Mutating a minibinder against maleylpyruvate isomerase

The target is maleylpyruvate isomerase from Actinomycetes.

Target sequence: MTGAGADAVSGWLTAGEQRCRELVDQLTDADAAAPSRLPGWTRAHLVTHLARNADALVNLLTWARTGVVTPMYASAAKRGADIDAGAGRGASELRADLAGAAGRLAHAVRAMPDDAWSATVRTGQGREVPADQVLWLRVREVWVHQADLDLGGTLADLPGPLTDALLDEVTATFTGRGTGPAVELRAIDRPRVWRTGTGSVPTSGTGSVPTAGMGSVATAGTAGSGDTAPVRPVELSGAGWQLLGWLIGRVPADRLTVRPAGAVVAPPPPWI

Starting binder: MTFLERILRSPEGRLAAARELERRFAAFDAGGEDAEDLRRYLEELSRAAPARDDPEFEKQLRRFEYAVNYD

Backbone model:
């Protein structure tokens, strides 16, 4: 769950929806049929997904408003089939579909009673969240996928605070799943560091030193303590957007500074 | 060679894996399958699938990978 304030999330949503529509407004039929940056998806698949995702989020807001369960998607199979079915369309139909779906979501947001935003709904990934998280889910969709469209958008276009909120969420997600390489991500454009991957719980709790009895369960202590333990994770340094890009599989590690030099870093697991 | 790697080398094995995937996703949609267990199964299938051209199987894997990892 994001820590971003409601005003920030609303502003990011409005800007991201506009960004995607501006990119898609210039889409040609040939561009629509060509690959996006998402493996196996053309731009037509991705625009169709963005439209179906908007309608899926309307289902969650309807659930929150009415108390009647209306899941994001009828099934995982139906989600994929609907995206495939829409992907054969030309640019004009894709634009109209996206605009209509985004408009329906905007209408549903405006129609929400204030007290419905705290109602519990279930995301497509099975997490129970308050309905106000629908806005954050759409912010992720529009801002990450504006880069995936490969129509001139990039992750560098994200507002810096949004980039940081995504880094917070994705590092927490991978740590909570116990997946991904253990790395430290150091921003060079602001004083922020993130840690993620297997065993990446900030080592504050492992500050135990063998001299105080810590670290030397397996290592020297203590006086020194942990000096012989596996040392620091690999550090990746770059601009915040580059760190996010690597973490979500969109920027290769060779665009980052790796320490120690020459260290090999496994790619992170899939995320949006 | 793992069991999955052996199964996935043949079209029949890939069809059987695709049917099992459909079954597990139906259970997931109904709330009877744990999302983390399903993610692990998909990762195992992806790792075990040969770098071979079975476009329909790869499309199905990707569809489900997208469904369980992305909204």
């Amino acid at each position: 769950m994001t820590g971003a304030g409601a005003d920030a999330v609303s502003g990011w949503l409005t800007a991201g929806e506009q960004r995607c529509r501006e990119l898609v407004d210039q889409l040609t039929d040939a561009d629509a049929a060509a690959p996006s940056r998402l493996p196996g998806w053309t731009r037509a698949h991705l625009v169709t997904h963005l439209a179906r995702n908007a309608d899926a989020l309307v289902n969650l807001l309807t659930w929150a408003r009415t108390g009647v369960v209306t899941p994001m998607y009828a099934s995982a199979a139906k989600r994929g089939a609907d995206i495939d079915a829409g992907a054969g369309r030309g640019a004009s139909e894709l634009r109209a579909d996206l605009a209509g779906a985004a408009g329906r979501l905007a209408h549903a947001v405006r129609a929400m009673p204030d007290d419905a935003w705290s109602a519990t709904v279930r995301t497509g990934q099975g997490r129970e969240v308050p309905a106000d998280q629908v806005l954050w889910l759409r912010v992720r969709e529009v801002w990450v996928h504006q880069a995936d469209l490969d129509l001139g958008g990039t992750l560098a276009d994200l507002p810096g605070p949004l980039t940081d909120a995504l880094l917070d969420e994705v590092t927490a997600t991978f740590t909570g799943r116990g997946t991904g390489p253990a790395v430290e991500l150091r921003a060079i454009d602001r004083p922020r560091v993130w840690r993620t991957g297997t065993g990446s719980v900030p080592t504050s709790g492992t500050g135990s030193v063998p001299t105080a009895g810590m670290g030397s369960v397996a290592t020297a202590g203590t006086a020194g303590s942990g000096d012989t333990a596996p040392v620091r994770p690999v550090e990746l340094s770059g601009a915040g957007w580059q760190l996010l890009g690597w973490l979500i599989g969109r920027v290769p590690a060779d665009r980052l500074t790796v320490r120690p030099a020459g260290a090999v870093v496994a790619p992170p697991p899939p995320w949006i | 060679m793992t069991f999955l790697e052996r199964i996935l080398r043949s079209p029949e094995g890939r069809l059987a894996a695709a049917r099992e995937l459909e079954r597990r996703f139906a259970a997931f949609d109904a709330g009877g399958e744990d999302a983390e267990d399903l993610r692990r199964y998909l990762e195992e299938l992806s790792r075990a699938a040969p770098a071979r051209d079975d476009p329909e199987f790869e499309k199905q894997l990707r569809r489900f990978e997208y469904a369980v990892n992305y909204d």

All structures here are computed, and the binding outcomes are predictions drawn from their interfaces rather than measurements.

The first candidate is Y70L, which, per the model, probably impairs recognition of the target severely. Binder Tyr70 sits in the C-terminal loop against target Ile272. With leucine there is no reliable pose, which suggests that a smaller aliphatic group cannot stand in for the ring.

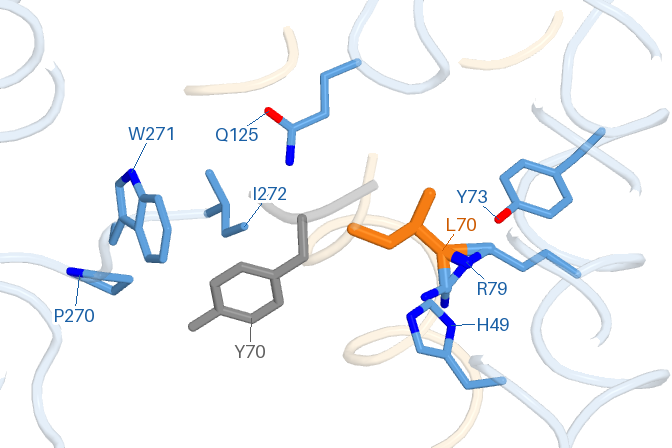
Y70L near target His49, Tyr73 and Ile272, with the old side chain gray, the new one orange and target residues blue. Only one of the repeated predictions is pictured each time, with dashes for its possible hydrogen bonds; the text follows the consensus of the predictions, so the two can differ.

The predicted consequence of R62H is preserved binding. In binder helix 4, Arg62 hydrogen-bonds to the backbone of target Pro39 and lies against Gly40, whereas histidine simply rests on Pro39. Contacts gained and lost elsewhere may cancel out. The starting design remains the current lead.

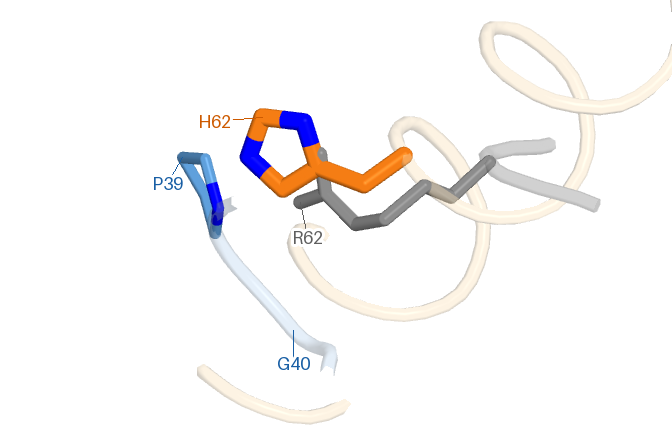
R62H beside target Pro39 and Gly40.

With E22N and Y70H together, the binder is expected to associate less readily, and the model cannot place it with confidence. Binder Glu22 had no steady target contact, so I suspect the smaller, more polar ring at 70, though the pairing leaves that unproven.

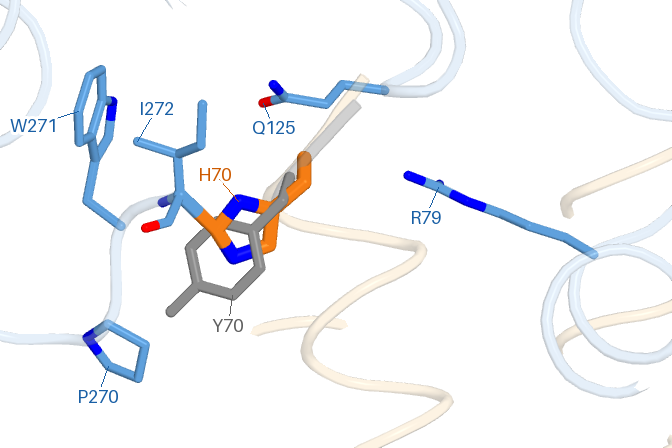
Y70H near target Arg79, Gln125 and Ile272.

Predicted binding with E36P and Y66F worsens sharply. Glu36, in binder helix 3, had a salt bridge to target Arg177, while Tyr66, in helix 4, lay against target Trp41 and hydrogen-bonded to the Pro39 backbone. No dependable pose remains. Proline can disrupt a helix and phenylalanine lacks the hydroxyl, so either could be responsible.

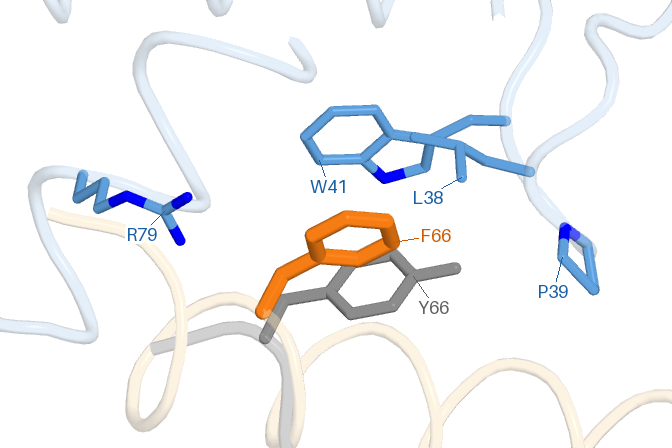
Y66F near target Leu38, Pro39 and Trp41.

The R63N variant is predicted to bind more avidly than the current lead. This helix 4 position keeps its contact with target Gly80 and trades a salt bridge to Asp84 for a hydrogen bond. A short amide may fit this close approach better than a long, flexible arginine. R63N is carried forward.

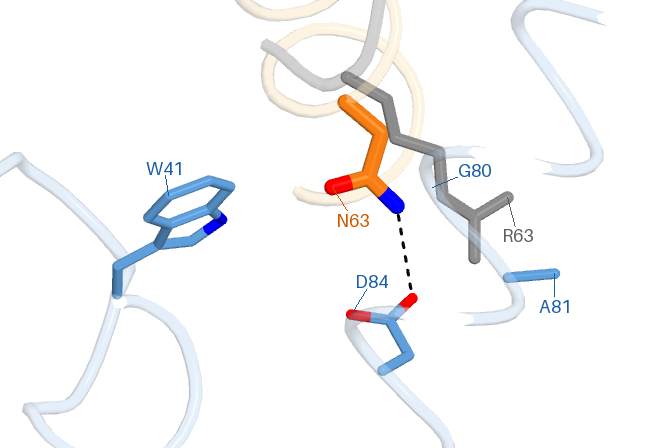
R63N with target Trp41, Gly80 and Asp84.

According to the model, N69S probably impairs recognition. In the current lead, Asn69 at the end of helix 4 rests on target Pro270. Serine instead touches Ile272 and makes a backbone hydrogen bond to Gln125, while binder Phe64 loses target Ala77. These exchanges do not clearly explain the decline.

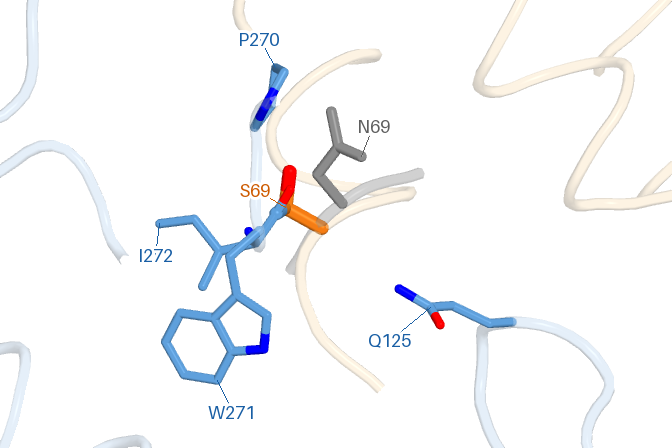
N69S among target Gln125, Pro270 and Ile272.

For Y66Q, the computed consequence is weakened binding. Glutamine still reaches target Trp41 but drops the hydrogen bond to the Pro39 backbone, and binder Asn63 loses target Gly80 and Asp84. The rigid tyrosine may help seat this whole stretch of helix 4.

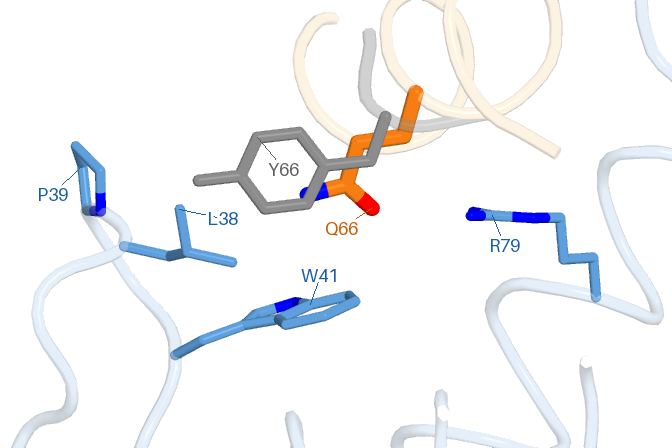
Y66Q beside target Pro39 and Trp41.

The variant carrying E22D and Y70F should associate more readily, going by the prediction. Binder residue 22 still has no steady target contact. Where Tyr70 touched only target Ile272, Phe70 also reaches Leu38, Trp41, His49 and His145. Shedding the hydroxyl plausibly lets the ring settle into this largely aromatic pocket, although the mutations were not tested separately. Both enter the current lead.

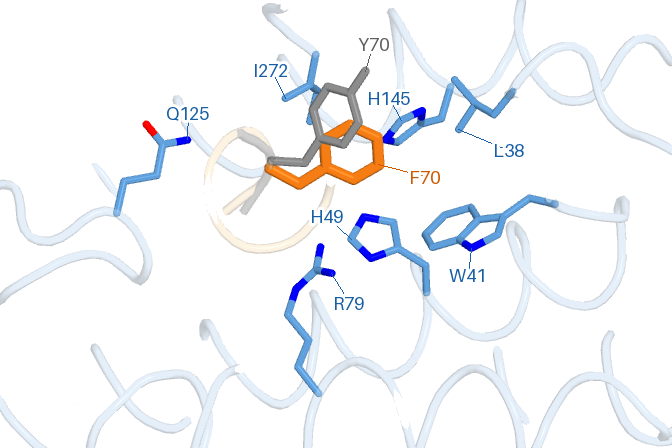
Y70F among target Leu38, Trp41, His49, His145 and Ile272.

Modelled binding with F25L worsens greatly. Both side chains touch target Ala76 from binder helix 2, and the binder even gains contacts elsewhere, so the contacts do not account for the drop. Perhaps phenylalanine's shape matters for supporting the binder's own helices.

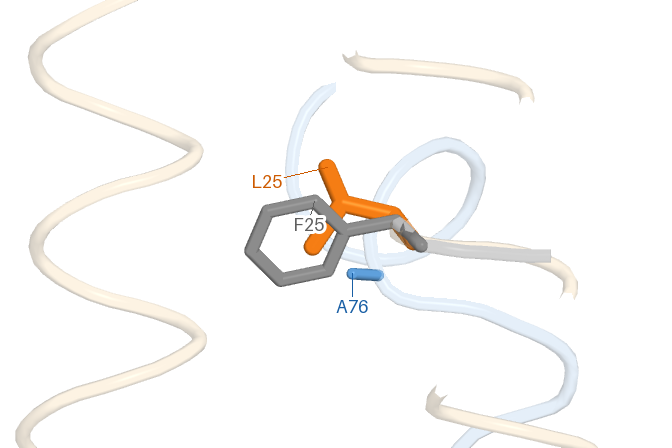
F25L against target Ala76.

The F25Y and A67I variant is predicted to bind far less avidly than the current lead. Tyr25 keeps the contact with target Ala76. In helix 4, Ile67 touches target Ala76 and Arg79 as alanine did, adding a backbone hydrogen bond to Arg79. However, binder Asn63 loses target Gly80 and Asp84, and Phe64 loses Ala77. Extra bulk at either position could be shifting the helix.

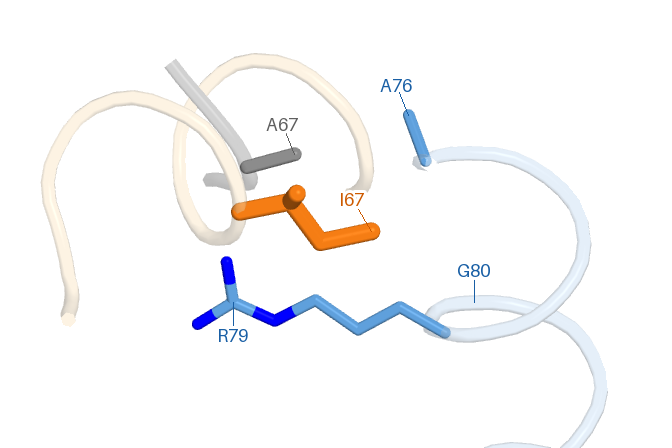
A67I beside target Ala76, Arg79 and Gly80.

Per the model, R39Y with F70L probably does serious harm to recognition. Arg39, in binder helix 3, had hydrogen-bonded to target Gln125 and sat against Arg177, while Phe70 filled the pocket around target Trp41. The variant has no trustworthy pose. This echoes Y70L and points toward the missing ring, though Tyr39 may contribute.

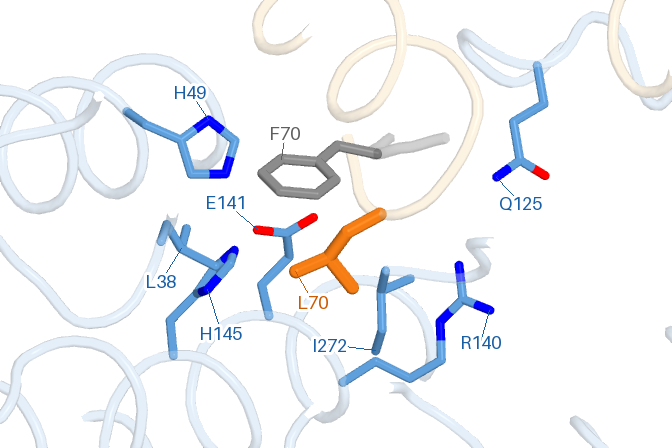
F70L near target Leu38, His49, His145 and Ile272.

The predicted consequence of D29M is greatly strengthened binding. In helix 2, Asp29 touched target Ser75 and hydrogen-bonded to the Ala76 backbone. Methionine spreads across Tyr73, Ser75 and Ala76, with a backbone hydrogen bond to Arg122. Binder Asn63 also gains a hydrogen bond to target Trp41, and Tyr66 reaches Leu38. A flexible nonpolar chain likely suits this patch better than a carboxylate, which is costly to strip of water. D29M joins the current lead.

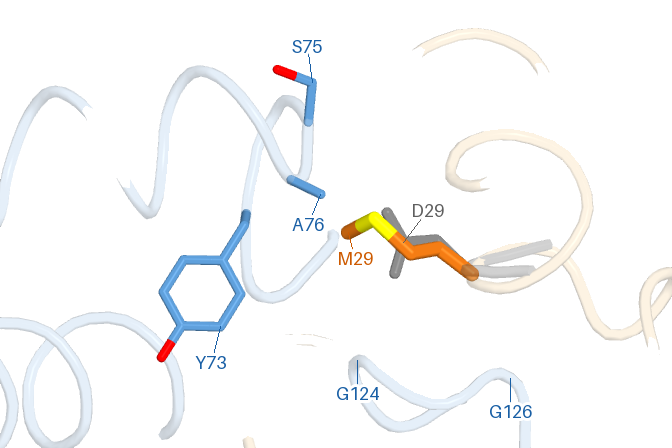
D29M near target Tyr73, Ser75 and Ala76, with the old binder laid onto the new pose.

The R39H variant is expected to associate as readily as the current lead. Histidine keeps the contact with target Pro270 and removes a positive charge from beside Arg177, but binder Asn69 loses its backbone hydrogen bond to target Gln125. Any relief from repulsion seems small or offset, and Arg39 stays.

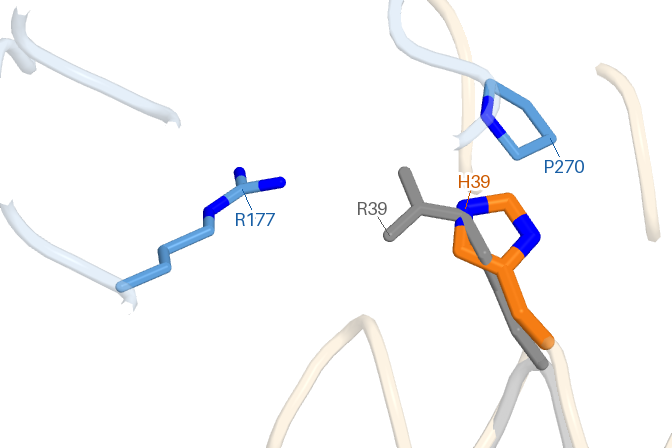
R39H near target Arg177 and Pro270.

Predicted binding with D71E holds. The binder's terminal Asp71 touches target Met72 and hydrogen-bonds with Tyr73, Arg79, Gly124 and Gln125. Glutamate keeps most of this network and adds Thr123 and Glu141, while binder Asn69 loses its bond to Gln125. Either acid appears to fit, and the current lead is unchanged.

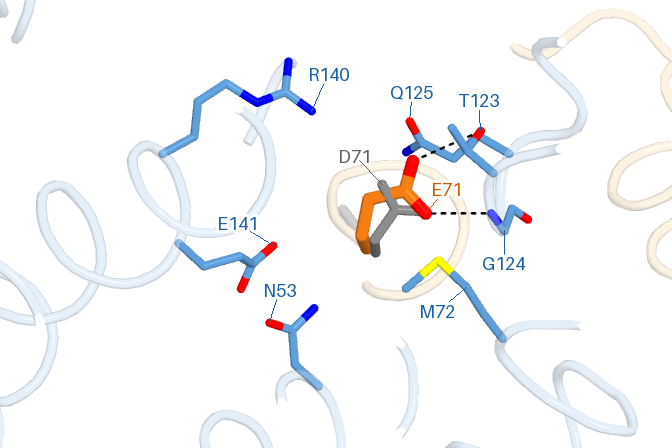
D71E among target Met72, Thr123, Gly124, Gln125 and Glu141.

On its own, F25Y is predicted to bind much less avidly than the current lead. Tyrosine still touches target Ala76 and adds a hydrogen bond to the Gly124 backbone, but binder Met29 loses its packing on target Tyr73, Ser75 and Ala76. The new bond may come at the price of displacing that neighbor. F25Y could therefore explain the earlier drop with A67I, leaving isoleucine's own effect unknown.

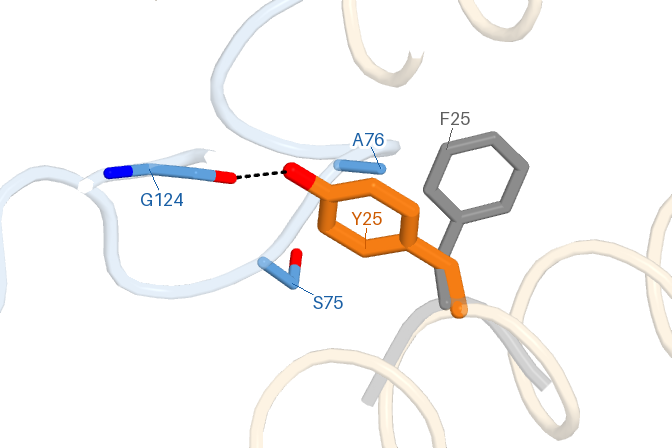
F25Y near target Ser75, Ala76 and Gly124.

In the model, E36A with K59R probably leaves recognition intact. Ala36 gives up the salt bridge to target Arg177, while in helix 4 Arg59 forms one with target Asp84, which lysine only touched. The changes may offset each other, or neither bridge may matter much. Neither mutation is kept.

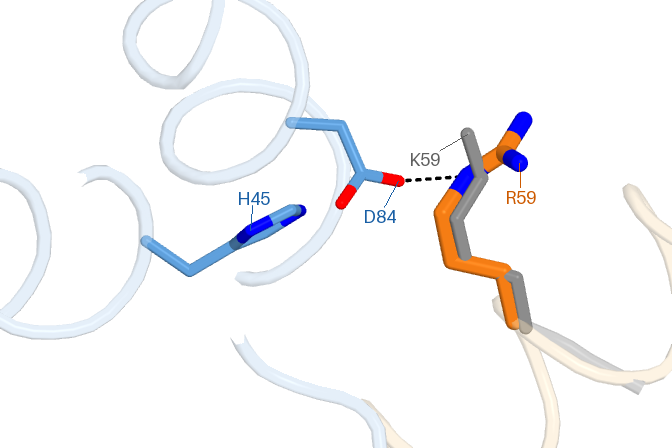
K59R near target His45 and Asp84.

The expected consequence of N69L with D71E is preserved binding. Leu69 gives up asparagine's backbone hydrogen bond to target Gln125, lying instead along Pro270, Trp271 and Ile272 and pairing with the Ile272 backbone. Glu71 behaves as it did alone, and binder Phe70 loses target Ile272. Leucine seems to redistribute the nonpolar packing without a net gain, so the current lead stands.

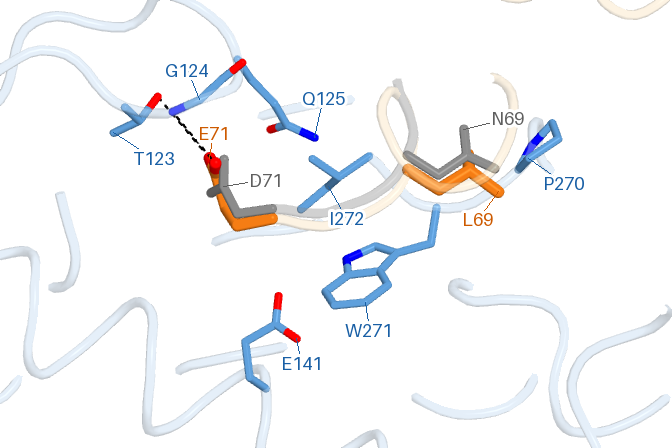
D71E and N69L with target Thr123, Gln125, Glu141, Pro270, Trp271 and Ile272.

The best design overall carries E22D, D29M, R63N and Y70F. Its modelled interface is confident, and it is predicted to bind far better than the starting design.

Final binder: MTFLERILRSPEGRLAAARELDRRFAAFMAGGEDAEDLRRYLEELSRAAPARDDPEFEKQLRNFEYAVNFD

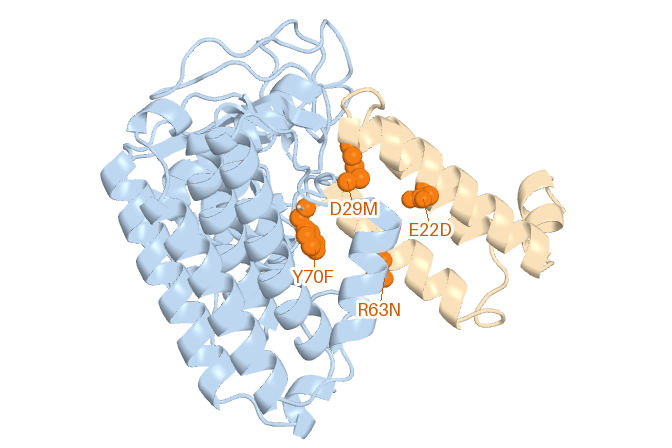
The whole final complex, with the target pale blue, the binder pale orange and side chains that differ from the start as orange spheres.

For this target, the predictions favor a binder that brings nonpolar side chains to two patches. One is the pocket of target Leu38, Trp41, His49, His145 and Ile272, best served by phenylalanine at binder position 70. The other is target Tyr73, Ser75 and Ala76, covered by methionine at 29 with phenylalanine at 25 beside it.

Along helix 4, they favor tyrosine at 66, to pack on target Trp41 and bond to the Pro39 backbone, and a short amide at 63 facing target Gly80 and Asp84. An acidic residue at 71, either aspartate or glutamate, fits the polar network around target Gly124 and Gln125. Binder positions 39 and 62 accept histidine, 36 and 59 tolerate alanine and arginine as a pair, and 69 accepts leucine alongside Glu71.

The predictions argue against leucine or tyrosine at 25, glutamine at 66, serine at 69 and leucine at 70. Histidine at 70, proline at 36 and phenylalanine at 66 are suspect, but were seen only in pairs. Extra hydrogen bonds alone are a poor guide here, particularly when they cost nonpolar packing.